# Changes to an antibody Fv against a bacterial YCII-related domain-containing protein

Target sequence: MYILLLTYTAPLEAVDAELEAHKVWVGEHFATGAFVLAGRRVPRSGGFILATGLAREALDRIIAADPFVTAGVAVYDVYEVAPTKAADALKGLLPAD

Starting Fv, numbered sequentially along each chain: VH: QVQLVQSGAEVKKPGSSVKVSCKASGGNANIRAISWVRQAPGQGLEWMGWIFSRAGLTNYAQKFQGRVIITADESSNTAYMELNSLKSEDTAVYYCAKFVSLRVVSSGGSSVNVLGIWGQGTMVTVSS VL: DIVLTQTPLSLPVSLGDQASISCRSSQSLLDSKGNTYLHWYLQKPGQSPKLLIYKVSNRFSGVPDRFSGSGSGTDFTLKISRVEAEDLGVYFCSQDTKNAIYTFGAGTKLELK

Structure prediction before any mutation:
Amino acid sequence: MYILLLTYTAPLEAVDAELEAHKVWVGEHFATGAFVLAGRRVPRSGGFILATGLAREALDRIIAADPFVTAGVAVYDVYEVAPTKAADALKGLLPAD
Amino acid sequence: QVQLVQSGAEVKKPGSSVKVSCKASGGNANIRAISWVRQAPGQGLEWMGWIFSRAGLTNYAQKFQGRVIITADESSNTAYMELNSLKSEDTAVYYCAKFVSLRVVSSGGSSVNVLGIWGQGTMVTVSS
Amino acid sequence: DIVLTQTPLSLPVSLGDQASISCRSSQSLLDSKGNTYLHWYLQKPGQSPKLLIYKVSNRFSGVPDRFSGSGSGTDFTLKISRVEAEDLGVYFCSQDTKNAIYTFGAGTKLELK
């Protein structure tokens, strides 16, 4: 499982111009099950995504295609994590053992 | 790989204008964020401004405010820099440069956008 | 207005020497999130600038490990552990701490004695 932290690197006006394309990209990876949770950082400075069920190389290709990345308005920080505890609604994210 | 190819050298008279083009090609090339930098002969690098083309947002260095116009045409993957009211001290090589997203290995796994792809430069000579 | 001051402006060397180039900022480059966007470029004669080091200490792809960057706050250093002929040219530090507004140092010319 991966924690993706997104940080804006350009003025918010430039970020907002890419936002519609970014939302389409996010929706595509929710549809495949690669993304399982996403949200905005508070105060507004970027976002986060929880990604699962893929190798790091595949995740890197997905990230490289984010319209925010291709437009140069944001960057990602990627942490690989192994979940050890989850509330009942999220137990499907735990390893099978 | 992404490449930036600029228009050819130009010779201009004082008081005229120049418009330099910068075309992105290769890979998933785009001109959505382009900076312009110049270098007078024997001098250092001087940032002129940038454009975020989808937003139509520009920012110019104070020295060039009122004389420089940076534009982009996303349909042709081409950015432009126009410098008006040319003076002899505007004689320089003009570069376009594009941000690349790079991983930071040593400081908490963050990435950075940095000017990593540069055009070949366009010599503009201003003389009578 | 951030000013970057490089020293020395000219650095004569012999091949195989260790070289050290300083970049000092007129104000701290540490942003409110703890980041420092200081970069180093090499411009070889007749060429465009090439990225060497980004965010203080990170080598760009294809840059040899004899290049290293360090520093914090206002004081930054580029080191070359063993100068080779291909390293000759002008070195620039740059910063873009806010809104992608770039400033550059005046450059340091690395040249043969």

Every structure and effect described here comes from computational prediction rather than measurement.

1. Would VH p.Phe52Val/p.Asn113Gln disrupt binding to the target? Prediction: Yes, severely, so the starting design remains the reference. In it, Phe52 of CDR-H2 rests against target Ala10, Ala14 and Val73, while Asn113 of CDR-H3 hydrogen-bonds to target Thr9 and the Gly72 backbone. The variant has no reliable pose, and either change could be responsible.

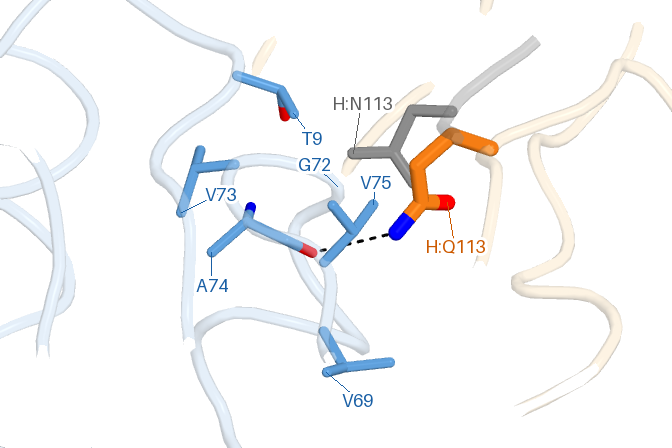
VH p.Asn113Gln near target Thr9 and Gly72, with the old side chain gray, the new one orange and target residues blue. Dashes in these pictures mark polar contacts in a single prediction; the discussion ignores those that don't recur across predictions.

2. Is binding impaired by VH p.Phe52Ile/p.Lys98Asp? Prediction: Yes, greatly. Isoleucine is hydrophobic but lacks the flat ring, and aspartate reverses a CDR-H3 charge that grazes target Thr70. No dependable pose emerges to separate their effects.

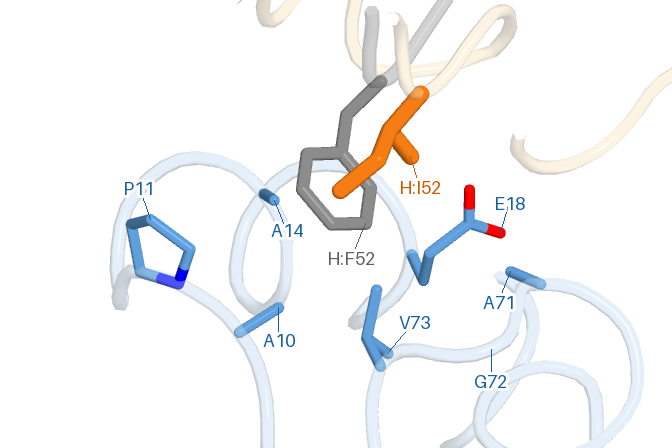
VH p.Phe52Ile, laid onto the reference pose, near target Ala10, Ala14 and Val73.

3. Does VH p.Phe52Trp/p.Val112Asn disrupt association with the target? Prediction: Yes, badly. The model cannot place this variant with confidence. Tryptophan may be too large for the Phe52 site, though Val112, which brushes target Val75, also turns polar.

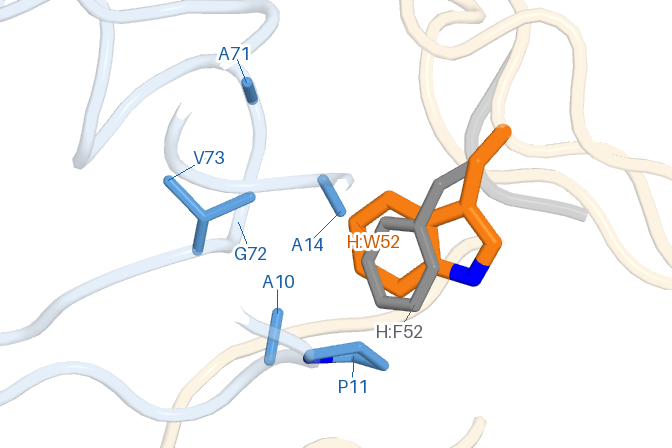
VH p.Phe52Trp near target Ala10, Ala14 and Val73.

4. Would VH p.Ser101Ala/VL p.Lys33Asp disrupt binding? Prediction: Yes, binding is weakened. VH Ala101 trades faint contact with target Val69 and Val75 for packing against Thr9, and VH Asn113 stops packing against target Gly72. In CDR-L1, VL Asp33 loses lysine's light touch on target Thr7 and Ser45. These small shifts do not clearly explain the decline.

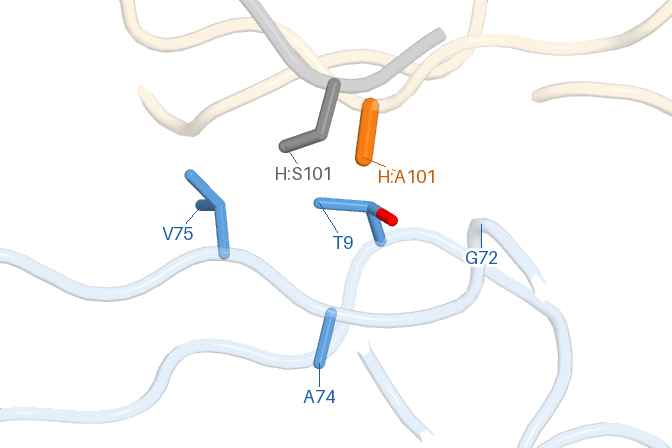
VH p.Ser101Ala near target Thr9 and Val75, with the old binder laid onto the new pose.

5. Is binding impaired by VH p.Asn30His/p.Phe99Arg/VL p.Asn99Trp? Prediction: No, it is about the same, and the reference stays. Unlike phenylalanine, VH Arg99 reaches the target, hydrogen-bonding to Thr9 and Gly72. In CDR-L3, VL Trp99 covers target Thr9, Ala10 and Pro11, where asparagine only skimmed Pro11. Losses may offset these gains: VH His30 drops the hydrogen bond to the target Thr70 backbone, and VH Ala55 leaves target Glu13.

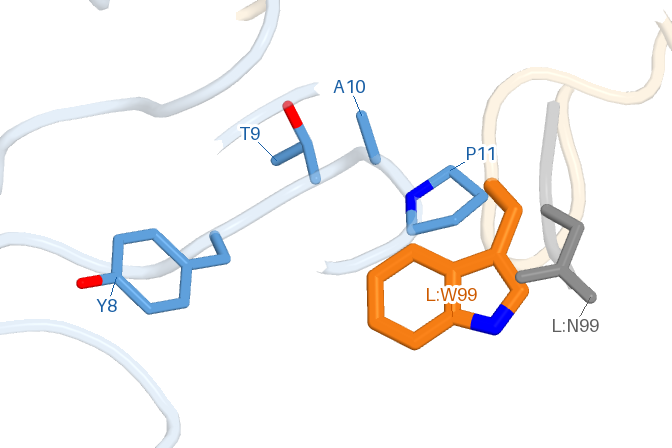
VL p.Asn99Trp beside target Thr9, Ala10 and Pro11.

6. Does VH p.Arg32Ala/p.Ala55Asp disrupt association? Prediction: Yes, severely, leaving no trustworthy pose. Alanine cannot make the salt bridge to target Glu18 or the hydrogen bond to Thr70 that Arg32 supplies from CDR-H1. Aspartate adds negative charge where Ala55 meets target Glu13, so repulsion may contribute.

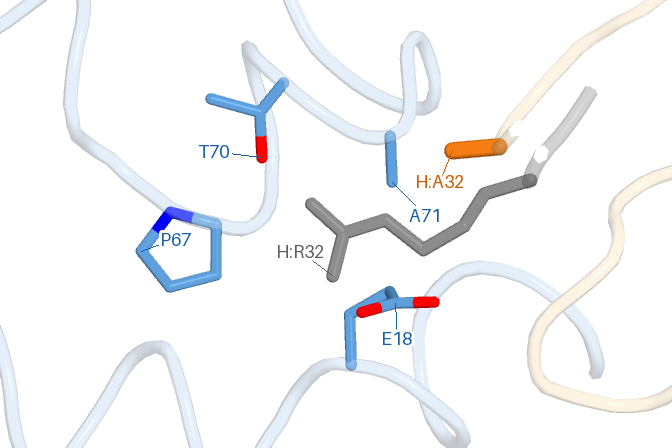
VH p.Arg32Ala near target Glu18, Thr70 and Ala71.

7. Would VH p.Phe52Ser/p.Ala55Trp/p.Leu57Trp disrupt binding? Prediction: Yes, greatly. CDR-H2 loses its central ring and gains two bulky ones where Ala55 meets target Glu13 and Leu57 meets Pro11 and Glu13. Lost packing and crowding are both plausible, but the pose is too uncertain to tell.

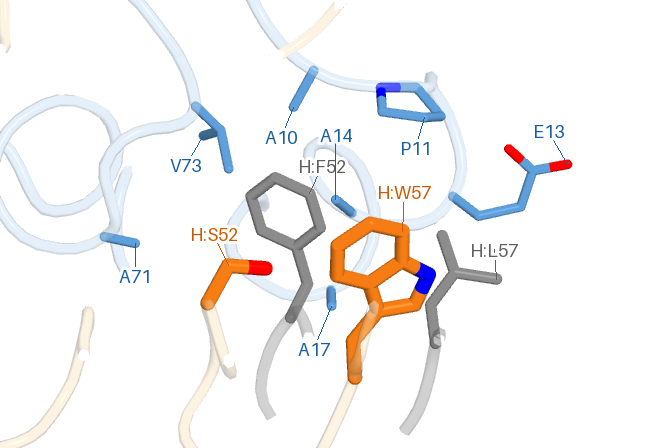
VH p.Phe52Ser/p.Leu57Trp near target Pro11, Glu13, Ala14 and Val73.

8. Is binding impaired by VH p.Phe99Arg/VL p.Thr97Asn? Prediction: Not at all; it is enhanced, and this variant becomes the reference. VH Arg99 again hydrogen-bonds to the target Thr9 side chain and the Thr9 and Gly72 backbones, while VH Asn113 gives up its own bond to Gly72. Arginine's long reach and multiple donors suit exposed backbone. VL 97 makes no lasting contact either way, so Arg99 is the likelier cause, though it is not tested alone.

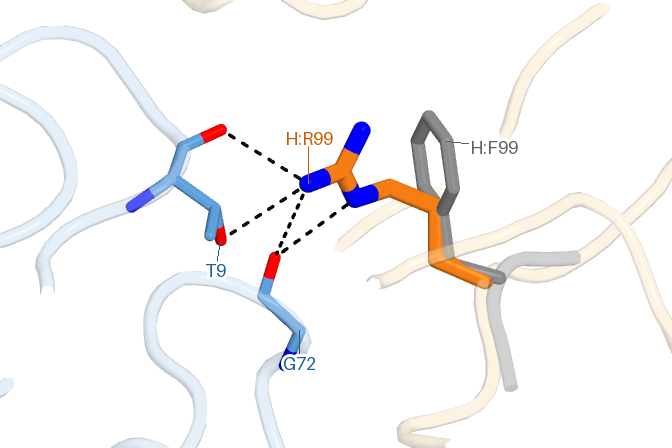
VH p.Phe99Arg beside target Thr9 and Gly72.

9. Does VH p.Arg32Tyr/p.Ser111His disrupt association? Prediction: Yes, association is weakened. Tyr32 keeps contact with target Ala71 but loses Glu18 and Thr70, and VH Asn30 also releases Thr70. In CDR-H3, His111 holds on to target Val75 and Tyr76 but lacks serine's hydrogen bonds to Asp77. The lost polar contacts probably outweigh new ones elsewhere.

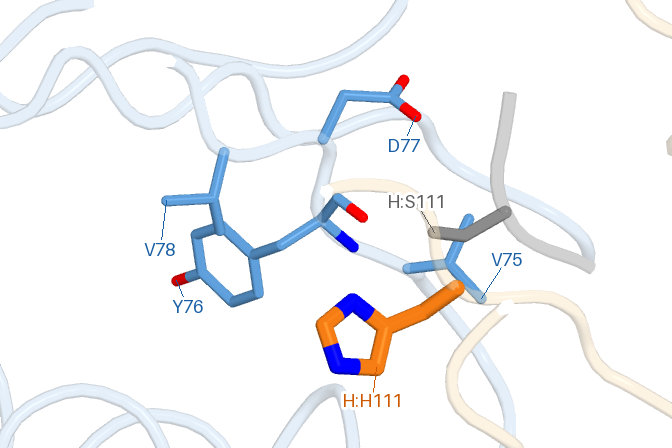
VH p.Ser111His along target Val75, Tyr76 and Asp77.

10. Would VH p.Leu57Tyr/p.Ser111Ile disrupt binding? Prediction: Yes, severely, and no convincing pose remains. Isoleucine removes the hydroxyl that suits the target strand at Tyr76 and Asp77, while tyrosine adds bulk beside target Pro11 and Glu13. Either could be at fault.

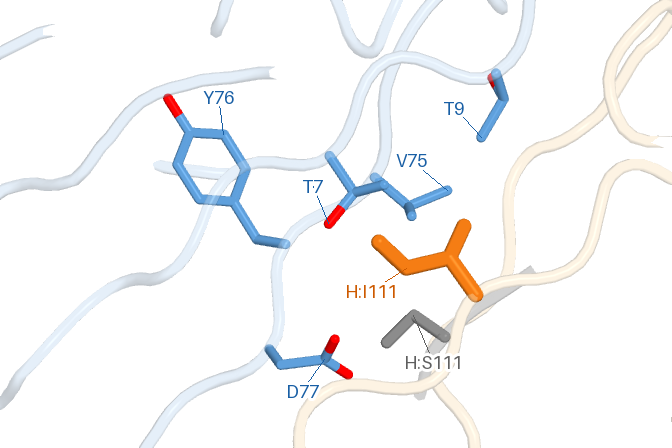
VH p.Ser111Ile, laid onto the reference pose, near target Val75, Tyr76 and Asp77.

11. Is binding impaired by VH p.Arg32Tyr/p.Ala55Gly/p.Gly108Tyr? Prediction: Yes, greatly. Tyr32 again forfeits the salt bridge to target Glu18, Gly55 retains only a faint touch on target Ala17, and VH Leu57 slips off target Pro11. Tyr108 in CDR-H3 finds a new contact with target Tyr79, apparently too little to compensate.

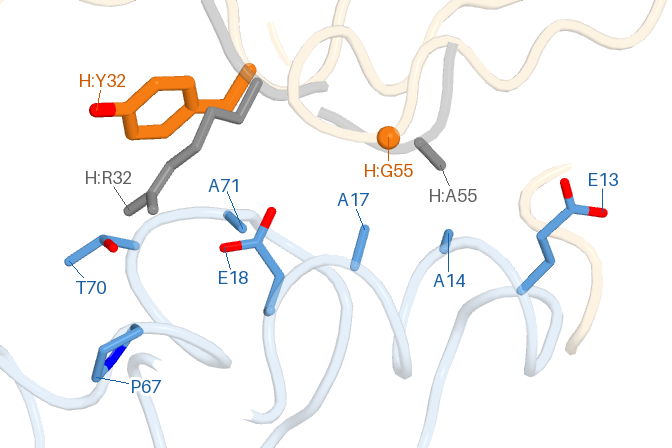
VH p.Arg32Tyr/p.Ala55Gly near target Ala17, Glu18 and Ala71.

12. Does VH p.Ser111Pro/p.Val112Thr disrupt association? Prediction: No, association is essentially unaffected, and the reference stays. The pose shifts, with Pro111 replacing serine's hydrogen bonds by packing against target Thr7, Thr9 and Val75, and Thr112 losing valine's light contact with Val75. VH Ser101 gains a hydrogen bond to target Thr9 as VH Arg99 loses one. The exchange appears roughly even.

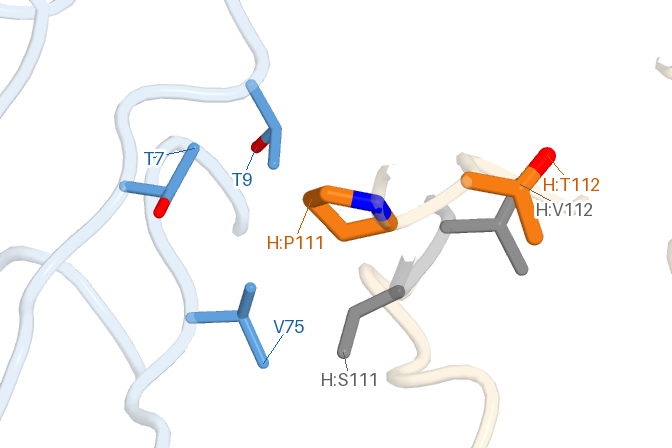
VH p.Ser111Pro/p.Val112Thr near target Thr7, Thr9 and Val75, with the old binder laid onto the new pose.

13. Would VH p.Arg32Gly/p.Ser101Ala/VL p.Asn99Trp disrupt binding? Prediction: No, it enhances binding, and all three changes enter the reference. Gly32 gives up the salt bridge to target Glu18, but neighboring VH Ala33 gains a backbone-to-backbone hydrogen bond with target Ala71, perhaps because glycine lets the loop settle closer. VL Trp99 spreads over target Thr9, Ala10 and Pro11, as VH Trp50 leaves Pro11. Ala101's contacts stay marginal. No single change can be credited.

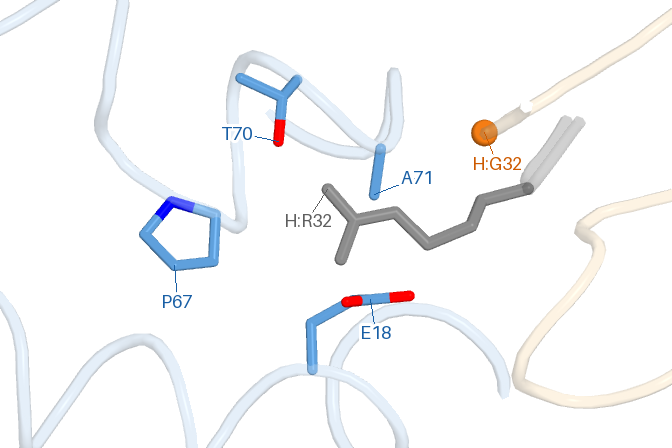
VH p.Arg32Gly near target Glu18, Thr70 and Ala71.

14. Is binding impaired by VH p.Asn30His/VL p.Asp96Glu? Prediction: Not at all; it is enhanced, making this the reference. VH His30 keeps asparagine's hydrogen bond to target Thr70 and extends its packing to Ala71, while VL 96 has no stable contact before or after. The ring may explain the gain, but context seems to matter: His30 made no lasting contact in trial 5, with Arg32 present.

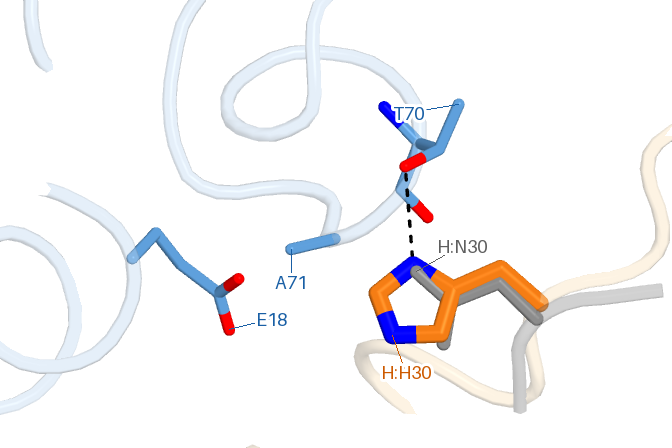
VH p.Asn30His beside target Thr70 and Ala71.

15. Does VH p.Gly32Arg/p.Leu57Ile disrupt association? Prediction: Yes, association is weakened. Ile57 meets target Pro11 and Glu13 just as leucine does. Arg32 recovers its bonds to target Glu18 and Thr70, but VH Ala33 loses its backbone bond to target Ala71, and VH Arg99 no longer packs against target Thr9. Close backbone approach may be worth more here than the salt bridge.

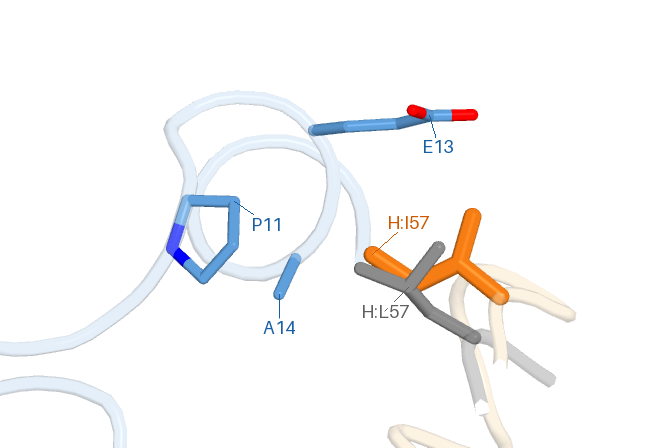
VH p.Leu57Ile near target Pro11, Glu13 and Ala14.

16. Would VH p.Phe52Ser/p.Asn113Met disrupt binding? Prediction: Yes, severely. Phenylalanine covers target Ala10, Pro11, Ala14 and Val73, whereas serine only grazes Ala14. Met113 exchanges a hydrogen bond to target Thr9 for packing against Thr9, Gly72 and Val75. The uncovered hydrophobic patch is a likely cost, though VH Arg103 also loses a salt bridge to target Asp60.

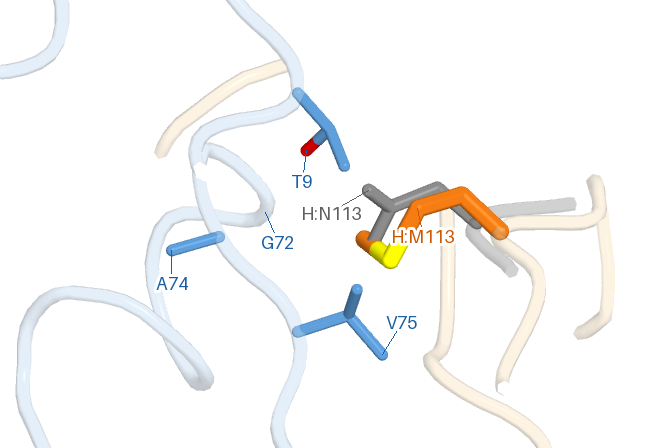
VH p.Asn113Met near target Thr9, Gly72 and Val75.

17. Is binding impaired by VH p.Phe52Tyr/p.Arg54Trp? Prediction: Yes, greatly, with no credible pose. Tyrosine brings a hydroxyl to a largely nonpolar site. Tryptophan removes the charge of Arg54, which lies against target Ala17 and forms a salt bridge with Glu18. Both could hurt.

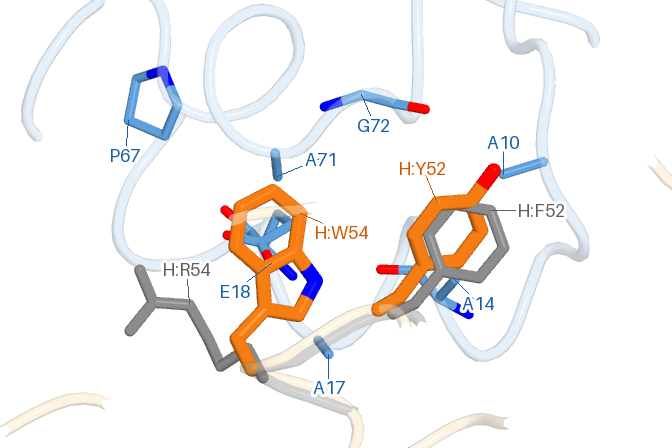
VH p.Phe52Tyr/p.Arg54Trp, laid onto the reference pose, near target Ala14, Ala17 and Glu18.

18. Does VH p.Arg99Leu/p.Ser110Tyr disrupt association? Prediction: Yes, badly. Leucine cannot make arginine's hydrogen bonds to the target Thr9 and Gly72 backbones, and Tyr110 loses serine's slight contact with target Asp77. VH Ser111 also lets go of target Val75 and Tyr76, and VH Arg103 of Asp60, suggesting a broad loosening of CDR-H3.

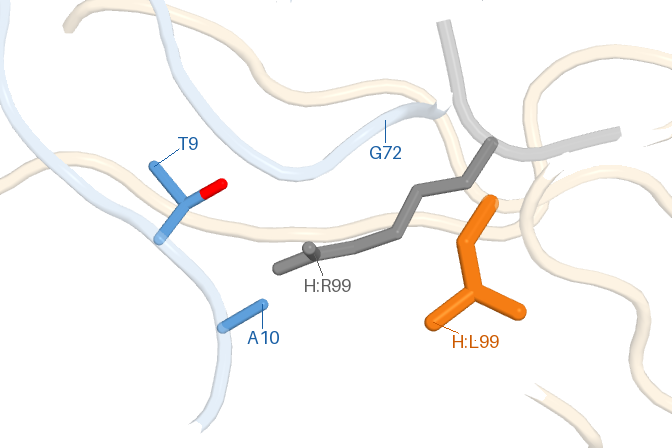
VH p.Arg99Leu near target Thr9 and Gly72.

The best design overall comes from trial 14 and is predicted to bind far better than the start, with a confidently modelled interface. It carries VH p.Asn30His/p.Arg32Gly/p.Phe99Arg/p.Ser101Ala and VL p.Asp96Glu/p.Thr97Asn/p.Asn99Trp.

Final sequence: VH: QVQLVQSGAEVKKPGSSVKVSCKASGGNAHIGAISWVRQAPGQGLEWMGWIFSRAGLTNYAQKFQGRVIITADESSNTAYMELNSLKSEDTAVYYCAKRVALRVVSSGGSSVNVLGIWGQGTMVTVSS VL: DIVLTQTPLSLPVSLGDQASISCRSSQSLLDSKGNTYLHWYLQKPGQSPKLLIYKVSNRFSGVPDRFSGSGSGTDFTLKISRVEAEDLGVYFCSQENKWAIYTFGAGTKLELK

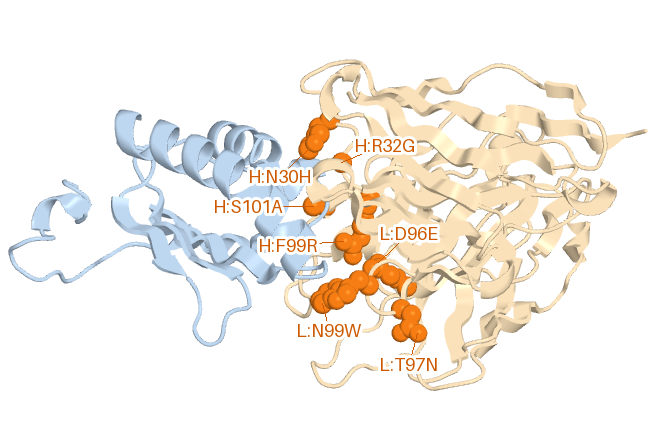
The final complex, with the target pale blue, the binder pale orange and side chains that differ from the start as orange spheres.

For this target, the predictions favor hydrophobic cover over the patch around Ala10, Pro11, Ala14 and Val73, supplied by VH Phe52 and flanked by VH Leu57 and VL Trp99. They favor hydrogen-bond donors toward target Thr9 and Gly72, from VH Arg99, with VH Asn113 also engaging Thr9. At target Thr70 and Ala71, they favor VH His30 together with Gly32 and the backbone bond from Ala33. VH Arg54 and Arg103 supply positive charge for target Glu18 and Asp60, and a small VH Ser111 fits the strand from target Val75 to Asp77, although a proline variant does about as well.

The predictions argue against replacing VH Phe52, since every variant lacking it fares far worse. They also disfavor tyrosine at VH 32, acidic or bulky residues at VH 55, large rings at VH 57, leucine at VH 99, and histidine or isoleucine at VH 111. Each of these is tested only alongside other changes, so its individual effect remains an inference.